# Mutating a minibinder against RsfS

The target is ribosomal silencing factor RsfS from Spirochaetota.

Target sequence: MAEKKLTKIEKQEIIKDACELAKLLDSKKGIDLVLLDVEKLTPIADVFLIVSSESFTHSKALEDYSMNLLEEKGYKRMNKANIFPENPWILLDYGPIIIHIFMKEARDYYELHKLWYDAEKIEF

Starting binder: SPSPVFVAFTLATPILRLGMKVIENGSEAAKKEIIKTLKENKKFLRKARKQKKKKKLVEVFVEMVRNMTGIEDDPEFNEVLDEILKD

Predicted complex (target, then binder):
């Protein structure tokens, strides 16, 4: 059996869905949203979406928007939903698409800009 | 060498995927693999924690692992997490 490989068509659909998600979260006031093609950097996913939030309540809203969109499109969440309060780092693992939501105060502290140097940015 | 932020992204996702298997199925194999992965990266994570800019990232990572893997009351699991956070 051939090794599992992302076809051009499958990758195009993943990127299209990730761009739609990026546009949605931007419209919901996500801060400094970046969409990264990480296929060449890690076997874990194809796309990272990184966004900052204004508050813990805003983080939760961005998580809910992401869940609703991706689950409507047929993606299945592969990690437990975060239920502890005041989480400065929400991670949603939808397989080929990983979403990282950081409180804005944490973004510069974690040096998130260094990820952008190593990964291809996707315009949306 | 890869940035500490990128390493945390690569560790967090596979650990939390395994955590879902623990939560859904009570998988002892997944629990053992999580503990093994933490042990294999313990020295790196301890070094990163001692650096001013990376200390909080390691603490948030440990908090995620404690709360999102379904592993409860396992002394080996708790010990390795405590060792990562030890000053």
């Amino acid at each position: 059996m051939a090794e599992k490989k992302l076809t051009k068509i499958e990758k195009q659909e993943i990127i299209k869905d990730a761009c739609e998600l990026a546009k949605l979260l931007d419209s919901k006031k996500g801060i400094d949203l970046v969409l990264l093609d990480v296929e060449k950097l890690t076997p874990i996913a194809d796309v990272f979406l990184i966004v900052s939030s204004e508050s813990f309540t805003h983080s939760k809203a961005l998580e809910d928007y992401s869940m609703n969109l991706l689950e409507e499109k047929g993606y299945k969440r592969m990690n437990k939903a975060n239920i502890f309060p005041e989480n400065p780092w929400i991670l949603l693992d939808y397989g080929p698409i990983i979403i990282h939501i950081f409180m804005k105060e944490a973004r510069d502290y974690y040096e998130l800009h260094k990820l952008w140097y190593d990964a291809e940015k996707i315009e949306f | 060498s890869p940035s500490p932020v990128f390493v945390a992204f690569t560790l967090a996702t596979p650990i939390l995927r395994l955590g879902m298997k623990v939560i859904e199925n009570g998988s002892e194999a997944a629990k053992k693999e999580i503990i093994k992965t933490l042990k294999e990266n313990k020295k790196f994570l301890r070094k990163a924690r001692k650096q001013k800019k990376k200390k909080k990232l390691v603490e948030v990572f440990v908090e995620m692992v404690r709360n999102m893997t379904g592993i409860e009351d396992d002394p080996e699991f708790n010990e390795v997490l405590d060792e990562i956070l030890k000053d």

All structures and binding changes here are computational predictions, not experimental observations.

## F9Y

The binder mutation F9Y is predicted to be deleterious. From helix 1, F9 nestles among target F48, W89, H100, F102 and L115, whereas tyrosine keeps only F48 and L115. The likely problem is the hydroxyl, which needs both space and a polar partner in a largely hydrophobic pocket.

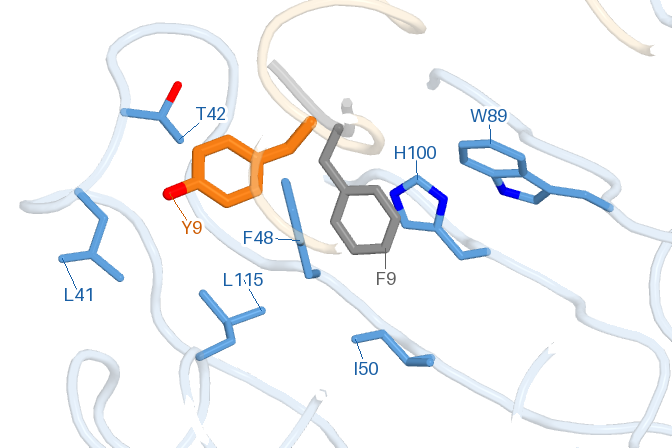
F9Y, with the old side chain gray, the new one orange, and target residues including F48, W89 and L115 blue. In every panel, a dashed line is a polar contact in that particular model; the text counts only contacts that most of the models share.

## F9N and R17F

Together, F9N and R17F are predicted to be strongly deleterious. The candidate cannot be placed reliably on the target. It gives up both the pocket-filling ring and binder R17, which forms a salt bridge with target D93, hydrogen-bonds to the I44 backbone and rests against M78. Either loss could be responsible.

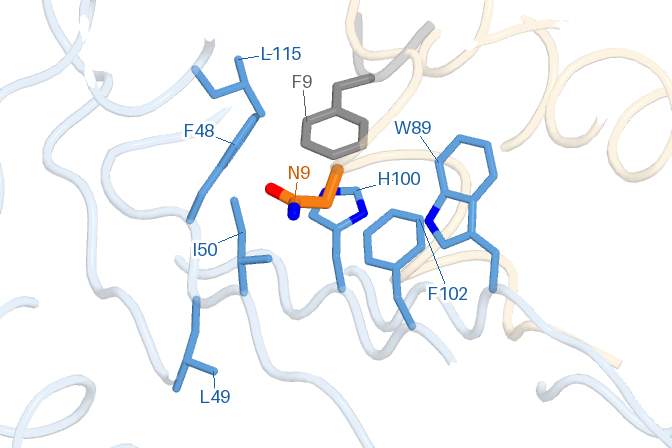
F9N, overlaid on the earlier design's pose, near target F48, W89 and F102.

## A8K

A8K, in helix 1, is predicted to be strongly deleterious. The alanine only grazes target W89, yet with lysine no dependable binding mode emerges. A long, charged side chain may be hard to accommodate beside that ring.

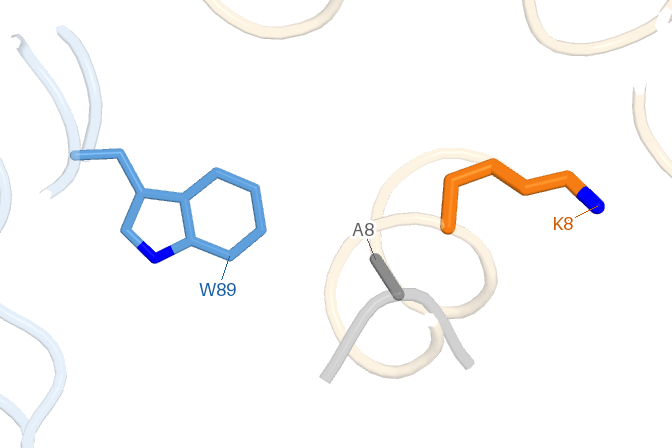
A8K beside target W89.

## M20E

The prediction for M20E is deleterious. The helix 1 methionine lies against target M78 and N79, while glutamate turns to target K80, making a salt bridge and a backbone hydrogen bond. Contacts also shift elsewhere. The new polar bonds may not repay the lost packing and the cost of stripping water from a charge.

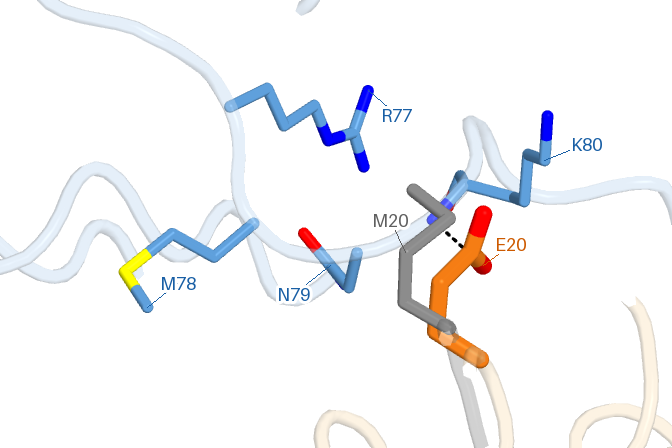
M20E with target R77, M78, N79 and K80.

## V5L

V5L is predicted to be neutral and is not kept. Valine touches target Y110 and L115, but leucine finds no lasting partner. Nearby, binder F6 trades target L115 for W116 and binder F9 trades target F48 for L112, so gains and losses may roughly cancel.

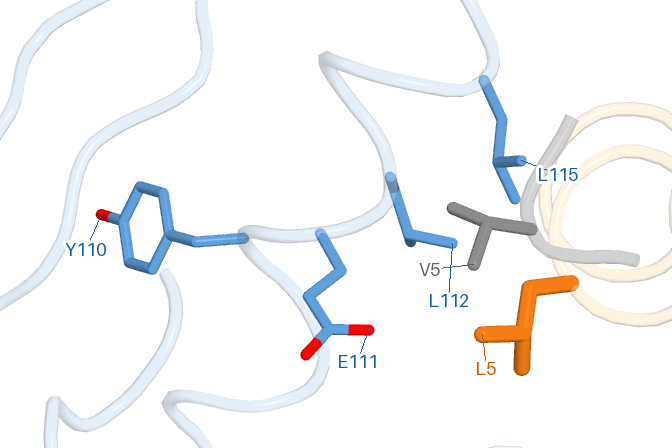
V5L near target Y110, E111, L112 and L115.

## R17L, K54Y and F61H

Combining R17L, K54Y and F61H is predicted to be strongly deleterious, with no trustworthy placement of the binder. Leucine cannot reproduce the arginine's polar bonds to target D93 and I44. In binder helix 3, K54 and F61 only brush the target, which makes R17L a natural suspect, though F61H could also disturb the fold.

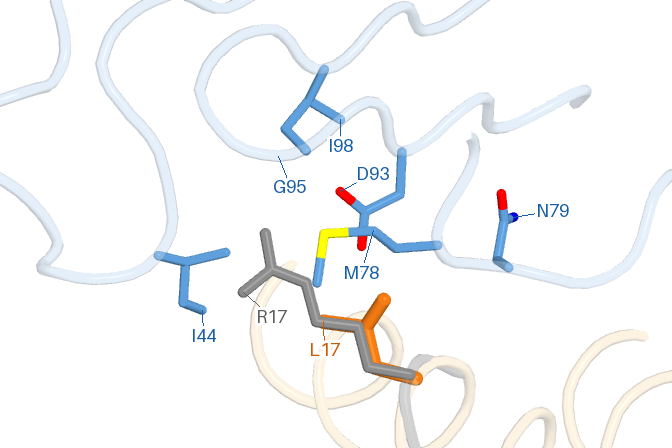
R17L, overlaid on the earlier design's pose, near target I44, M78 and D93.

## T10N, A12P and M68Q

The candidate carrying T10N, A12P and M68Q is predicted to be strongly deleterious. Beforehand, binder A12 meets target W89, binder M68 meets target N82 and F84, and binder T10 has no consistent partner. Afterward, the complex is too uncertain to read. Proline plausibly disrupts helix 1, but its effect is not isolated.

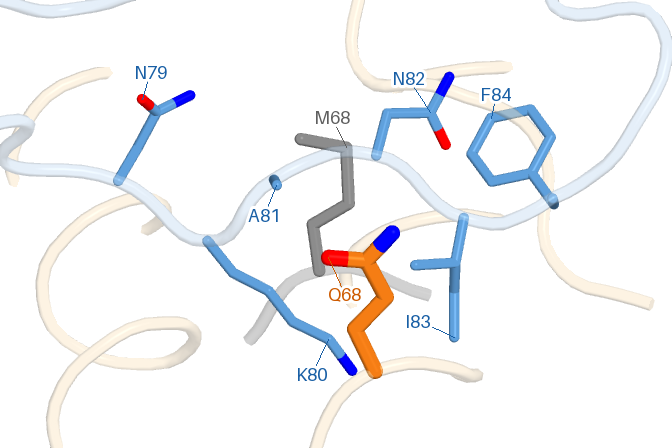
M68Q, overlaid on the earlier design's pose, near target K80, N82 and F84.

## F9W, M20E and M68L

As a set, F9W, M20E and M68L are predicted to be deleterious. Tryptophan keeps the pocket's aromatic contacts and exchanges target L115 for L112, while binder E20 and L68 make only glancing contact. Since M20E alone is already unfavorable, the result cannot be pinned on the larger ring.

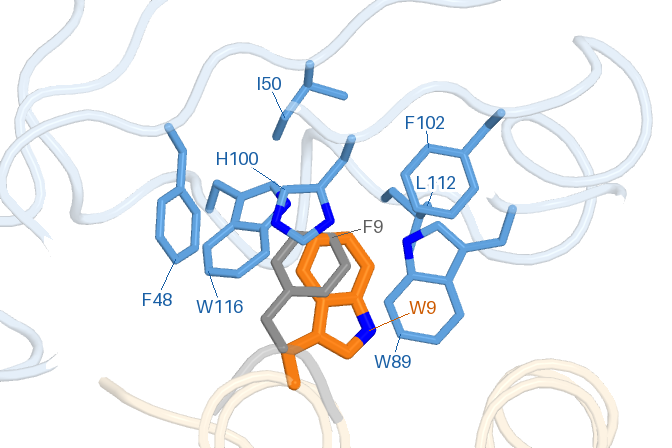
F9W among target F48, W89, H100, F102 and L112.

## F6W and L57V

Pairing F6W with L57V is predicted to be neutral. Tryptophan keeps target L115 and adds W116, while the shorter valine in helix 3 keeps target Y110 but loses W89. The two effects may offset each other. The starting binder remains the working design.

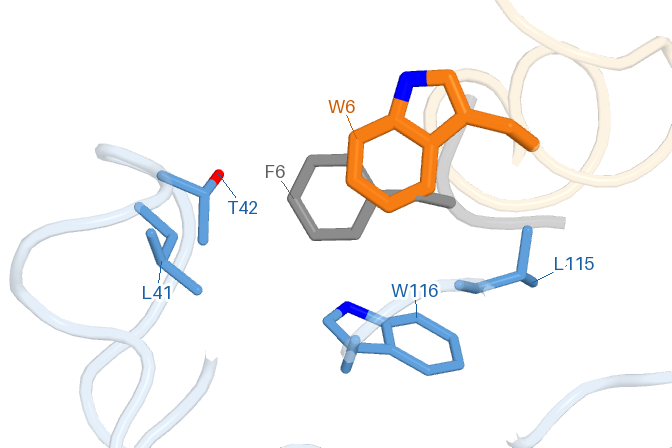
F6W with target L41, T42, L115 and W116.

## K56G

K56G is predicted to be beneficial, and this candidate becomes the working design. The helix 3 lysine leans on target Y110, whereas glycine only skims Y109 and Y110. The contacts do not explain the gain, although removing the side chain might let the helix settle more comfortably.

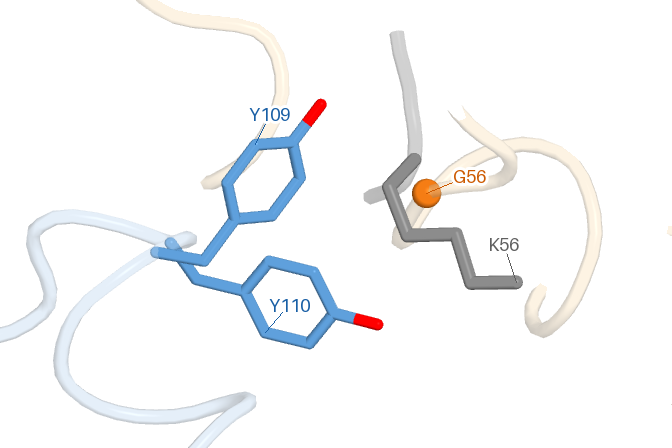
K56G beside target Y109 and Y110.

## P14I and V60D

Adding P14I and V60D is predicted to be beneficial, and both are carried forward. Isoleucine retains the proline's contact with target I44 and may make helix 1 more regular. Binder position 60 leaves target P88 and W89 to hydrogen-bond with Y110, a suitable partner for a carboxylate. Elsewhere, binder S3 gains hydrogen bonds to target D118, and binder F6 reaches target V38. Neither mutation can take sole credit.

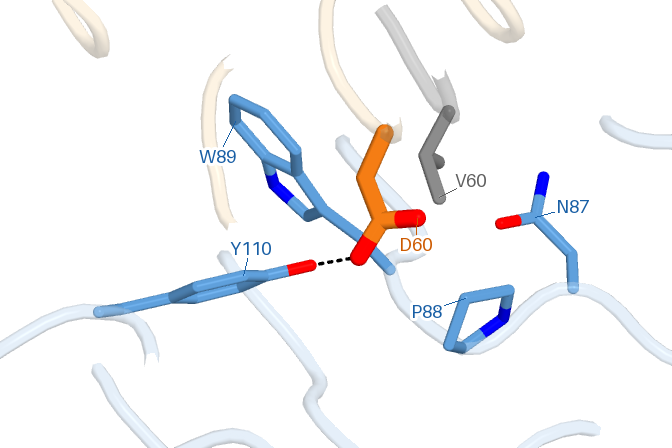
V60D with target N87, P88, W89 and Y110.

## T13I, K54Q and F61M

T13I, K54Q and F61M are jointly predicted to be strongly deleterious. Isoleucine extends beyond target I44 to F48, L91 and I98, methionine settles against target W89, and glutamine has no stable partner. Meanwhile, binder F9, A12 and M68 lose target I50, W89 and N82, respectively. The new packing may displace better interactions.

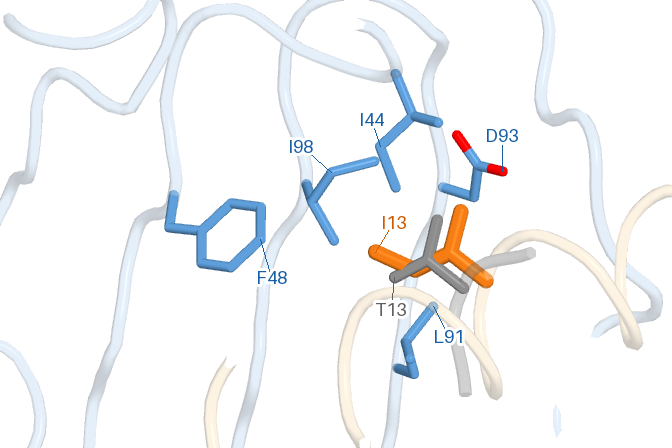
T13I among target I44, F48, L91, D93 and I98.

## P2L, T10V and K54Q

The trio P2L, T10V and K54Q is predicted to be beneficial and joins the working design. In the N-terminal loop, leucine rests on target L41 and D118, where proline hardly reaches D118. Valine adds target T42 to the existing I44 contact, plausibly because a methyl suits this patch better than a hydroxyl. Glutamine hydrogen-bonds to target E111, a bond missing from the previous candidate, so its role appears to depend on context.

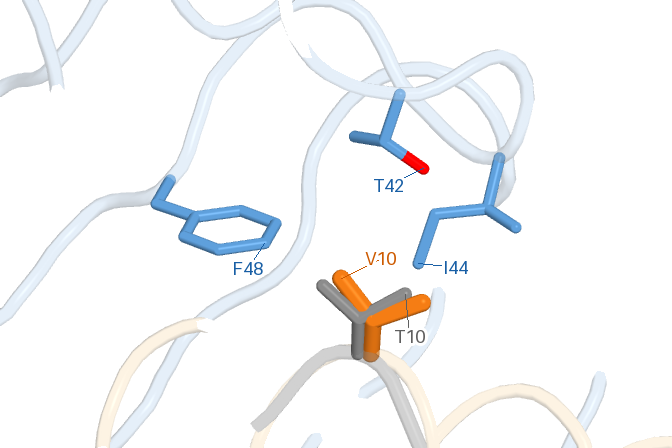
T10V beside target T42, I44 and F48.

## F9Y and L16Y

F9Y with L16Y is predicted to be strongly deleterious, and no convincing complex results. In the working design, binder F9 fills its pocket, now also touching target I50 and L112, and binder L16 meets target L91. Tyrosine at position 9 is unfavorable alone in the starting binder, and extra bulk at 16 may compound that.

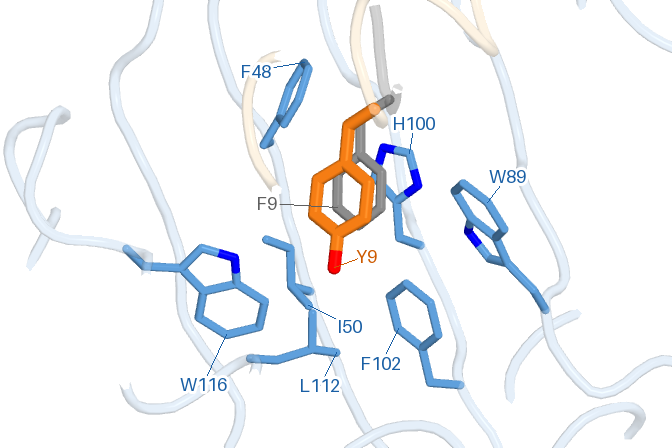
F9Y among target F48, I50, W89, H100 and F102.

## K53N and M64Q

In helix 3, K53N plus M64Q is predicted to be strongly deleterious. The lysine lies against target E111 and the methionine against target W89 and L91, but neither replacement holds a contact. Asparagine may be too short, and glutamine too polar for that hydrophobic surface.

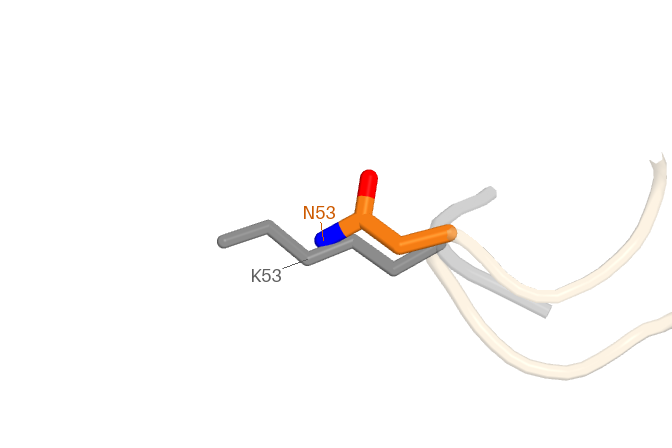
K53N, with the old binder superimposed on the new pose.

## S1G, S3W and F61Y

For S1G, S3W and F61Y, the predicted effect is strongly deleterious, and the binder's position becomes uncertain. Binder S1 and F61 have only marginal contacts, but S3 hydrogen-bonds to target D118. Losing that small hydroxyl side chain is one possible cause, and crowding at position 61 is another.

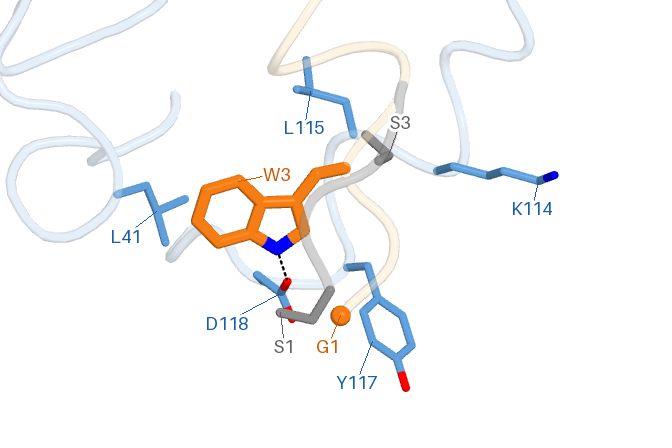
S3W and S1G near target L41, K114, L115 and D118.

## N67L

On its own, N67L is predicted to be strongly deleterious. The asparagine at the end of helix 3 sits against target F84, and leucine fails to keep that contact despite being more hydrophobic. Binder T13 and R17 gain contacts, but binder L2 loses target L41 and D118, and binder F9 loses target I50. Such distant changes suggest that the whole binder shifts.

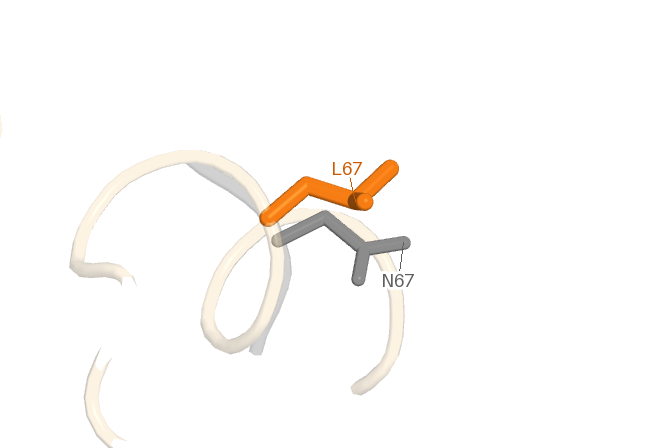
N67L, with the old binder superimposed on the new pose.

## The resulting design

The best design carries P2L, T10V, P14I, K54Q, K56G and V60D, and is predicted to be far better than the start, with a confidently modelled interface.

Final binder: SLSPVFVAFVLATIILRLGMKVIENGSEAAKKEIIKTLKENKKFLRKARKQKKQKGLVEDFVEMVRNMTGIEDDPEFNEVLDEILKD

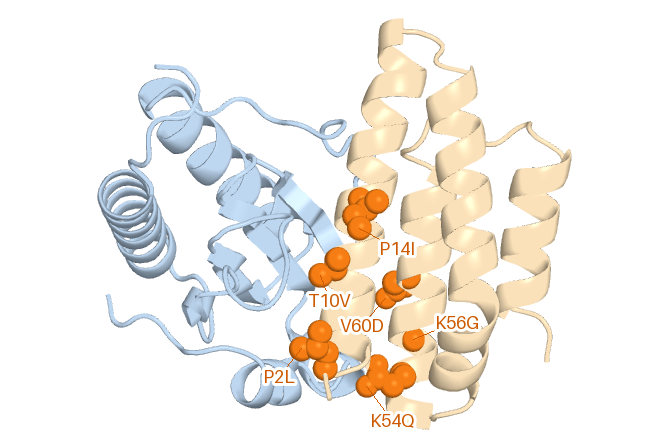
The final complex, with the target pale blue, the binder pale orange and side chains that differ from the start as orange spheres.

## What RsfS wants from a binder

The predictions favor a hydrophobic face on helix 1, centered on phenylalanine at position 9 in the pocket around target F48, W89, H100 and F102. Aliphatic side chains at binder positions 2, 10 and 14 cover target L41, T42 and I44, while binder L16, L57 and M64 cover the W89 and L91 surface. Methionine is preferred to glutamate at binder position 20, and glycine to lysine at 56.

Around that core, the favored design pairs binder S3 with target D118, R17 with target D93 and the I44 backbone, Q54 with target E111, and D60 with target Y110. Support for these polar pairs, and for the aliphatic positions, comes from combined mutations, so their individual value is uncertain.

The predictions disfavor tyrosine at binder position 9, lysine at 8 and leucine at 67, along with combinations that replace R17, F61 or M64 or put proline at 12. Extra contacts alone are a poor guide, since a new salt bridge or broader packing can accompany a worse prediction when established contacts are lost.